Tuning a minibinder against dihydrodipicolinate reductase

The binder covers a surface of strands and adjoining loops on dihydrodipicolinate reductase from Rhodobacterales, where aromatic and aliphatic side chains lie alongside charged ones. An 87-residue minibinder, it initially meets this surface mainly through helices 2 and 3. All structures and binding effects here are computed predictions, not measurements.

Target sequence: MCPKTNRFPPTVNAMSVPMALVLVMSLATPCWAQGTQNIRTRDEFLALVEGARLSTLGMVMRIRGDGSITGRAFGTPLRGTWDWSDTYFCSALRFGGRNHARNCQTVMVISHTLRMTEDEGRGLFTDFWLRR

Starting binder: MLTKAETLAQVRELLGEAGRFLERASRHGWGATFHTIQHEGAVLLEQRLAAAENTPRSRAGARQLRRDSQQLVDILRAQVEAKERAL

The two are predicted to dock like this:
């Protein structure tokens, strides 16, 4: 559900007055108001996460534009690397002294959280709050 | 205020619960979680529990271990139950 789009229908038909009524149609409503948005590109993703702390129950992390991940889960440091591939956030984590296999996740904004769903959307999901 | 021993008993119960959620996820075929942070987190917390049981250490350390273990249970419950509802 995207709010009404940035359209150019003239309201100039009320324009027996000056062209001021054309201005009504220059107002753009950003899709930000939808509450649900699929994140499909690396640039969209970084615009949300760079500089933010992603937090959920027992886990916090930072995702950086240089492809690095740092954080902590359940009292233990977490590190990793990531890249954007197709429409997915793909990461390979190191945690507990083990390297974990690369997994690609769908990314979605839902009600001001970032939902990341494993296995290209087929797996479990985690909702992260973004804190600056 | 609970003793160290009582707190560690609570930790053991929490880690048992986390294991049951991990098993539930496995039965649904969500095997990718087998190598996820939650699975490895459970392994690491078990190791911390064993270490805490073998030292004369403080109640504060035991309480932190319980908090970390509770958070693991809470996120596993949220994930597994939410996914089950979506089926």

Each mutant is compared with the reference, the best design so far. Residues belong to the binder unless marked as the target's.

1. Problem: Up, down or flat: binding with histidine in place of Leu44 and tyrosine in place of Val80? Solution: Predicted sharply down. Leu44 rests against target Thr76, Phe95 and Gly96, while Val80 grazes target Leu124. The mutant cannot be placed reliably, and neither substitution can be blamed alone.

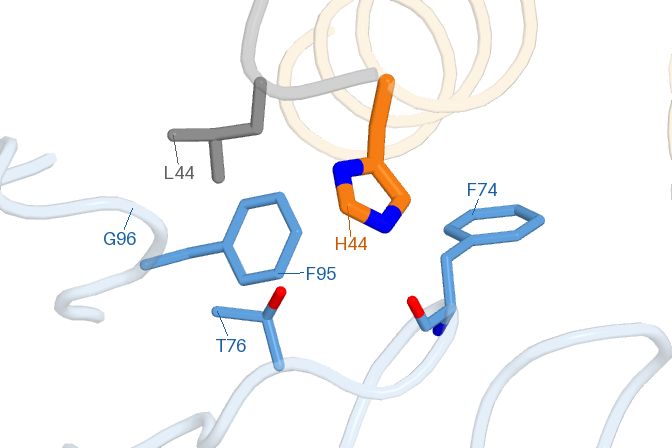
Histidine (orange) in place of Leu44 (gray), with target Thr76, Phe95 and Gly96 (blue). Throughout, dashed lines are the polar contacts of just the one model drawn; a bond that most other predictions lack is treated as absent in the text.

2. Problem: Predict how proline in place of His35 and threonine in place of Ser69 affect engagement. Solution: Probably stronger engagement. Position 35 loses its backbone hydrogen bond to target His100, and position 69 makes no lasting contact either way, so the contacts leave the gain unexplained. Both substitutions enter the reference.

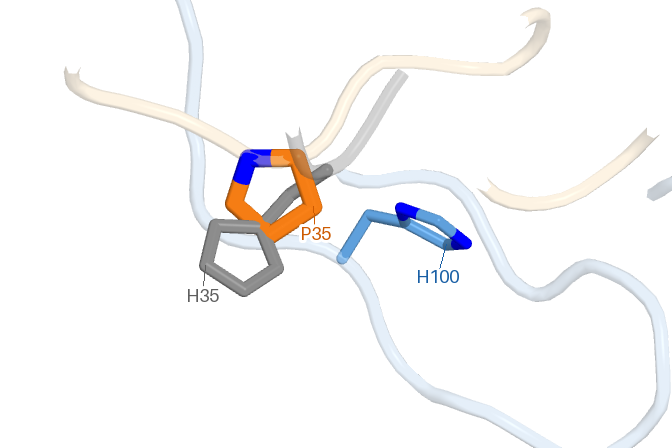
Proline in place of His35, with target His100.

3. Problem: Does alanine in place of Leu44 tighten or loosen the modelled complex? Solution: It loosens the modelled complex. Alanine only brushes target Thr76, Phe95 and Gly96, suggesting that a methyl group is too short to replace leucine's packing from helix 2.

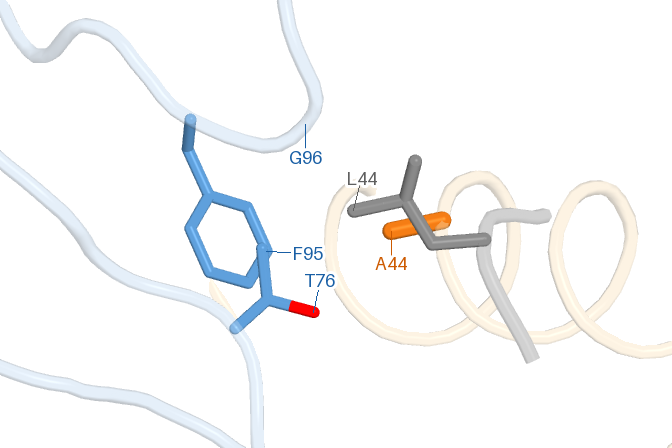
Alanine in place of Leu44, with target Thr76, Phe95 and Gly96.

4. Problem: What's the likely effect of valine in place of Ile37? Solution: Likely a large loss in predicted binding. Isoleucine on helix 2 nestles against target Leu93, Phe95 and His100, whereas valine meets target Met59 instead. One carbon shorter, it probably underfills this largely hydrophobic patch.

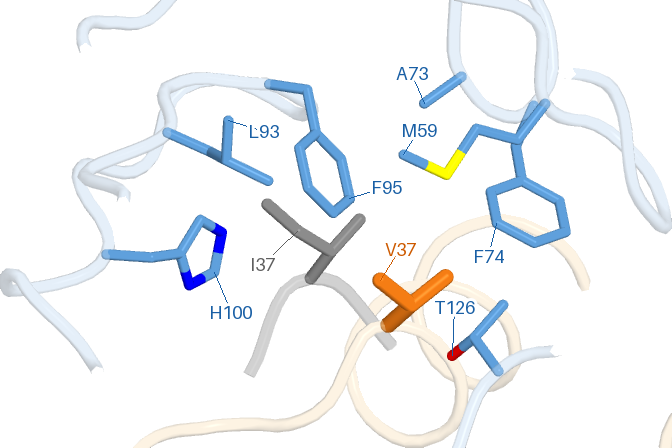
Valine in place of Ile37, with target Met59, Leu93, Phe95 and His100.

5. Problem: Say whether serine in place of Thr36, with methionine in place of Leu45, hurts or helps. Solution: Neither appreciably, the model predicts. Before and after, these helix 2 positions only skim the target, near its His100 and Phe74 respectively, which may explain their tolerance. The reference stays.

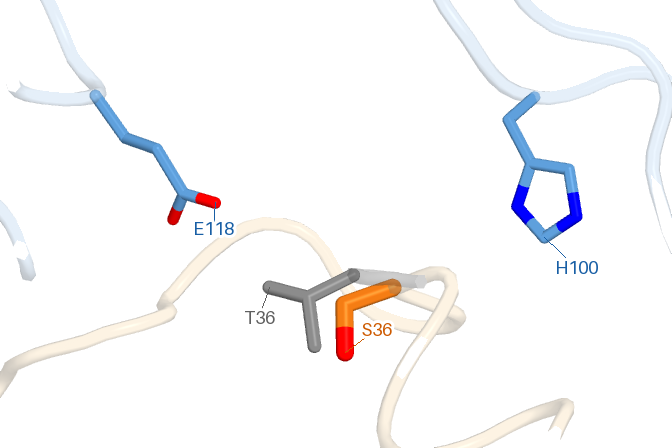
Serine in place of Thr36, with target His100 and Glu118.

6. Problem: Would ordering leucine in place of Ile75 give a better binder? Solution: Yes, a better predicted binder. Both isomers press from helix 3 against target Leu57 and Phe74. Elsewhere, Trp30 gains target Gly123 and the Pro35 backbone bonds to target His100, so the altered branching may improve the overall seating. Leu75 joins the reference.

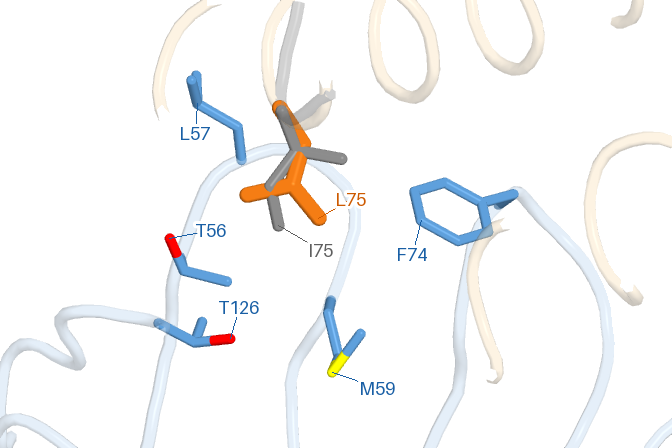
Leucine in place of Ile75, with target Leu57 and Phe74.

7. Problem: Up, down or flat: binding with histidine in place of both Ala32 and Arg48? Solution: Far down in the prediction, with no dependable placement. Loop residue Ala32 has no steady partner, but Arg48 hydrogen-bonds to the backbone of target Phe74. Histidine may lack arginine's reach, though either substitution could be responsible.

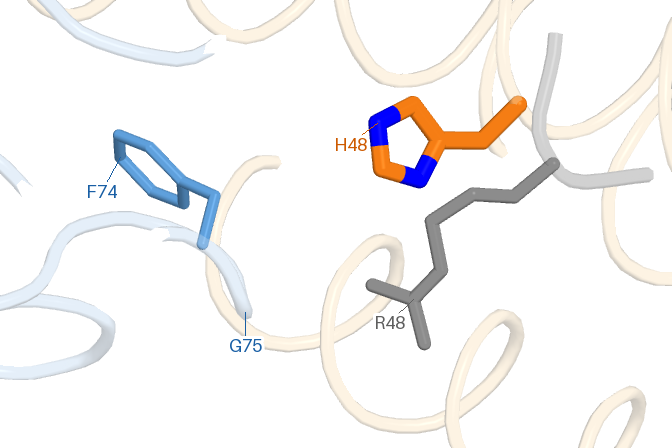
Histidine in place of Arg48, with target Phe74 and Gly75.

8. Problem: Predict the consequence of leucine in place of Lys83. Solution: Probably much weaker engagement. Lysine on helix 3 lies against target Gly123 and Phe125 and hydrogen-bonds to that glycine's backbone. Leucine's side chain cannot make this bond, perhaps explaining why the binder adopts a different pose, with Leu83 against target Trp129.

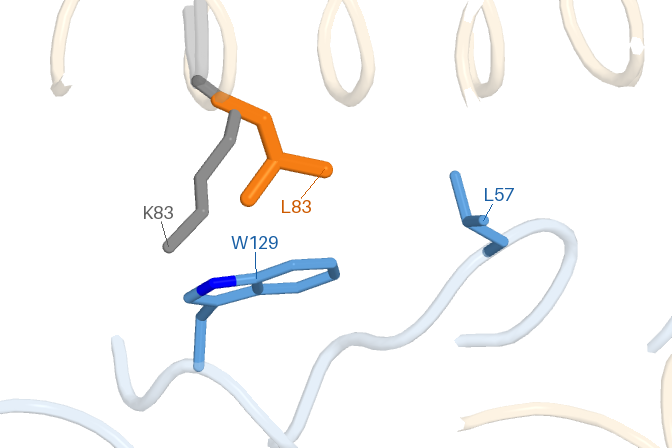
Leucine in place of Lys83, with target Leu57 and Trp129, the old binder overlaid on the new pose.

9. Problem: Does methionine in place of Gly41 tighten or loosen the modelled complex? Solution: It loosens greatly in the model. Glycine scarcely meets target Phe74 and Phe95, while methionine contacts both, plus target Met59. However, Pro35 loses its bond to target His100, so the added bulk may disturb how helix 2 sits.

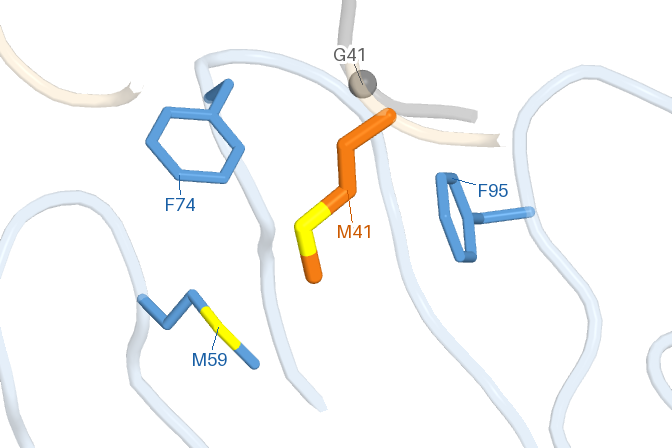
Methionine in place of Gly41, with target Met59, Phe74 and Phe95.

10. Problem: What's the likely effect of glutamate in place of Thr33 and leucine in place of Pro35? Solution: A large predicted loss, with no trustworthy pose. In the reference, Thr33 grazes target Asp119 and the Pro35 backbone bonds to target His100. Repulsion between acids or the loss of proline's rigidity could contribute.

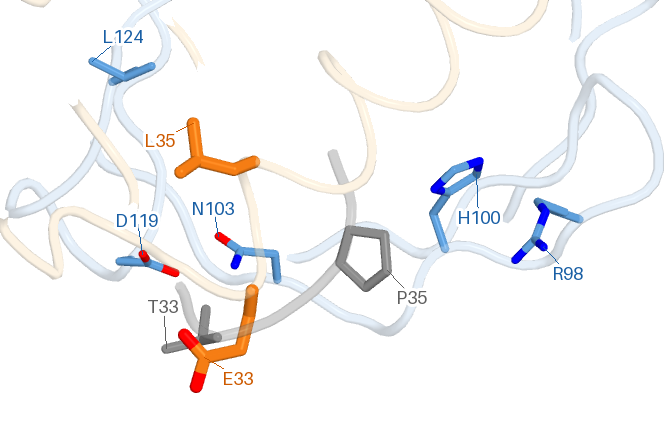
Glutamate in place of Thr33 and leucine in place of Pro35, with target His100 and Asp119.

11. Problem: Say whether isoleucine in place of Leu75, with tyrosine in place of Ala82, hurts or helps. Solution: It hurts predicted binding badly. Position 75 keeps target Leu57 and Phe74, and position 82 keeps target Phe125, but Trp30 loses target Gly123 and Lys83 loses target Phe125. Undoing the earlier leucine gain probably contributes, and tyrosine's bulk may add to the cost.

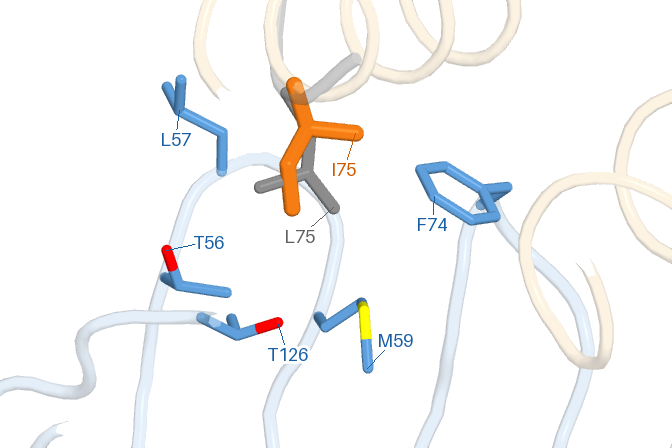
Isoleucine in place of Leu75, with target Leu57 and Phe74.

12. Problem: Would lysine in place of Arg48 and glutamate in place of Asp68 give a better binder? Solution: No, a far worse one is predicted. Both positions leave target Phe74 in a different pose, where Lys48 hydrogen-bonds to target Thr76 and Glu68 meets target Gly75. The charges are preserved, so side-chain geometry seems to matter.

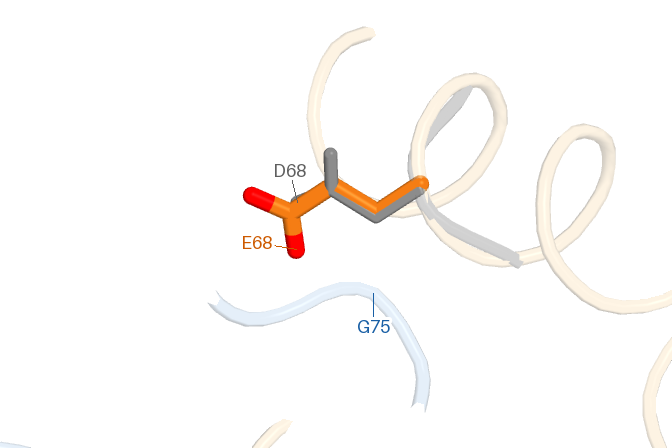
Glutamate in place of Asp68, with target Gly75, the old binder overlaid on the new pose.

13. Problem: Up, down or flat: binding with lysine in place of Ile37 and serine in place of Gly41? Solution: Predicted steeply down. Position 37 trades packing against target Leu78, Leu93, Phe95 and His100 for a backbone hydrogen bond to that histidine and a salt bridge with target Glu118. Ser41 settles against target Phe74. The new polar bonds apparently cannot repay the lost hydrophobic contact, though serine may also crowd the interface.

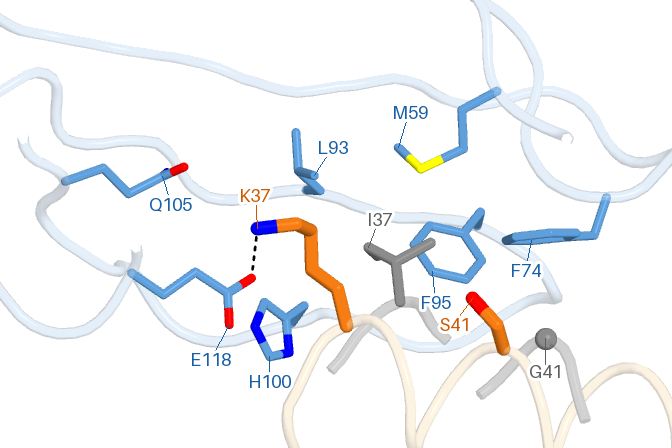
Lysine in place of Ile37 and serine in place of Gly41, with target Phe74, Phe95, His100 and Glu118.

14. Problem: Predict the consequence of leucine in place of Phe34. Solution: Probably no real change in engagement. Phenylalanine leans on target Asn103, while leucine lightly touches target Asn103 and Asp119. The ring seems to add little at this polar spot, and the reference stays.

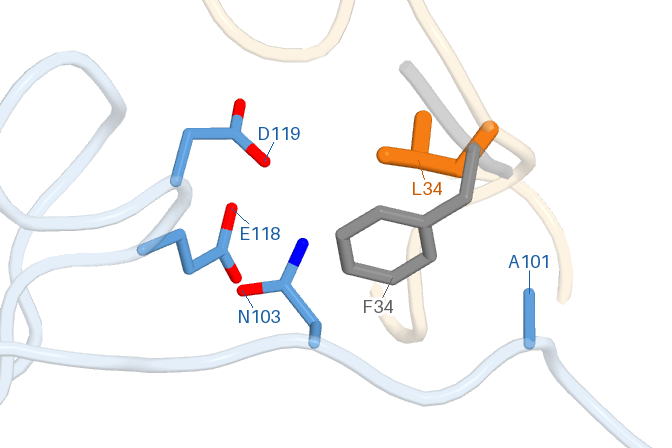
Leucine in place of Phe34, with target Asn103 and Asp119.

15. Problem: Does lysine in place of Pro35 tighten or loosen the modelled complex? Solution: The modelled complex loosens greatly. The binder shifts, position 35 exchanges its bond to target His100 for a glancing contact with target Leu124, and Trp30 loses target Gly123 and Leu124. Proline may help shape the beginning of helix 2.

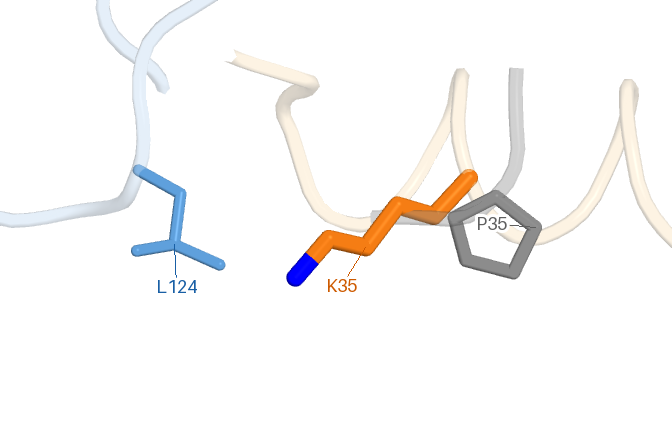
Lysine in place of Pro35, with target Leu124, the old binder overlaid on the new pose.

16. Problem: What's the likely effect of valine in place of Leu75 and tryptophan in place of Lys83? Solution: A large loss in binding is expected. In a shifted pose, the shorter valine keeps target Leu57 but loses target Phe74. Tryptophan only brushes target Arg122 and Gly123, without lysine's hydrogen bond. Either loss could matter.

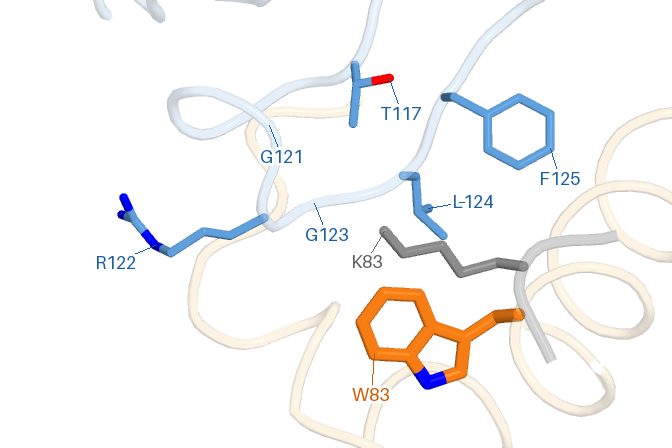
Tryptophan in place of Lys83, with target Arg122, Gly123 and Phe125.

17. Problem: Say whether arginine in place of His28, with isoleucine in place of Leu75, hurts or helps. Solution: It hurts predicted binding. Position 28 on helix 1 has no stable contact either way, and position 75 keeps target Leu57 and Phe74. Again Trp30 loses target Gly123 and Lys83 loses target Phe125, which points toward isoleucine without clearing arginine.

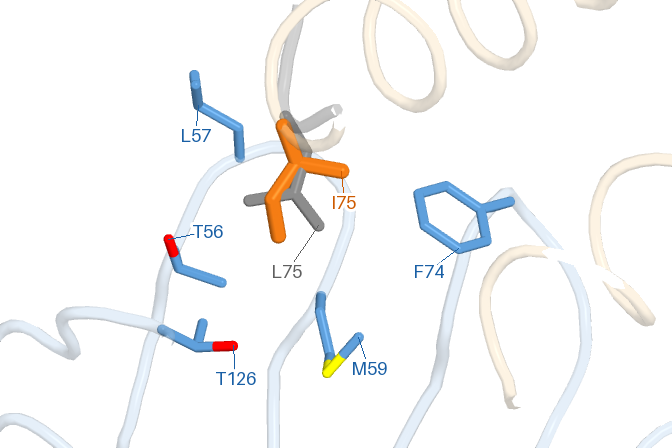
Isoleucine in place of Leu75, with target Leu57 and Phe74.

18. Problem: Would ordering proline in place of Glu53 give a better binder? Solution: Yes, a better one is predicted. Neither loop residue steadily touches the target, yet the pose shifts. The Gly31 backbone now hydrogen-bonds to target Asp119 and Leu124, and the Ala32 backbone to target Glu118, while Pro35 releases target His100. Proline may act indirectly by stiffening its loop, and it is kept.

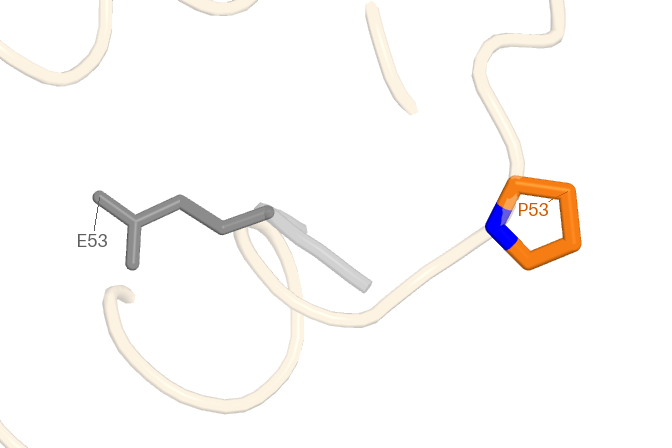
Proline in place of Glu53, the old binder overlaid on the new pose.

The best design carries Pro35, Pro53, Thr69 and Leu75. Its interface is confidently modelled, and it is predicted to bind far better than the start.

Final binder: MLTKAETLAQVRELLGEAGRFLERASRHGWGATFPTIQHEGAVLLEQRLAAAPNTPRSRAGARQLRRDTQQLVDLLRAQVEAKERAL

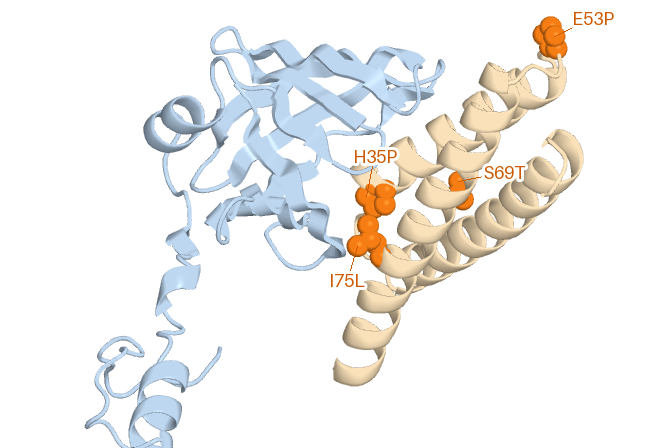
The final complex, with the target pale blue, the binder pale orange and the substituted side chains as orange spheres.

The predictions favor a closely fitted hydrophobic centre: isoleucine at 37 against target Leu93 and Phe95, leucine's reach at 44 toward target Thr76, and glycine at 41. Phe34, replaceable by leucine in the earlier pose, finally lies among target Met59, Met61, Leu93, Met116 and Phe128, so that tolerance may no longer hold.

Around this centre they favor long hydrogen-bond donors, with Arg48 and Lys83 reaching the backbone of target Phe74 and Arg122 in the final pose, and a binder backbone at 31 to 34 that meets target Glu118 and Asp119. They also prefer leucine at 75 and proline at 53 and 35, though the gain with Pro35 is never separated from Thr69. The changes to avoid, by these predictions, are shortening 37 or 44, adding bulk at 41, putting lysine at 35, making 83 hydrophobic and, less certainly, placing a charge at 37 or replacing Arg48.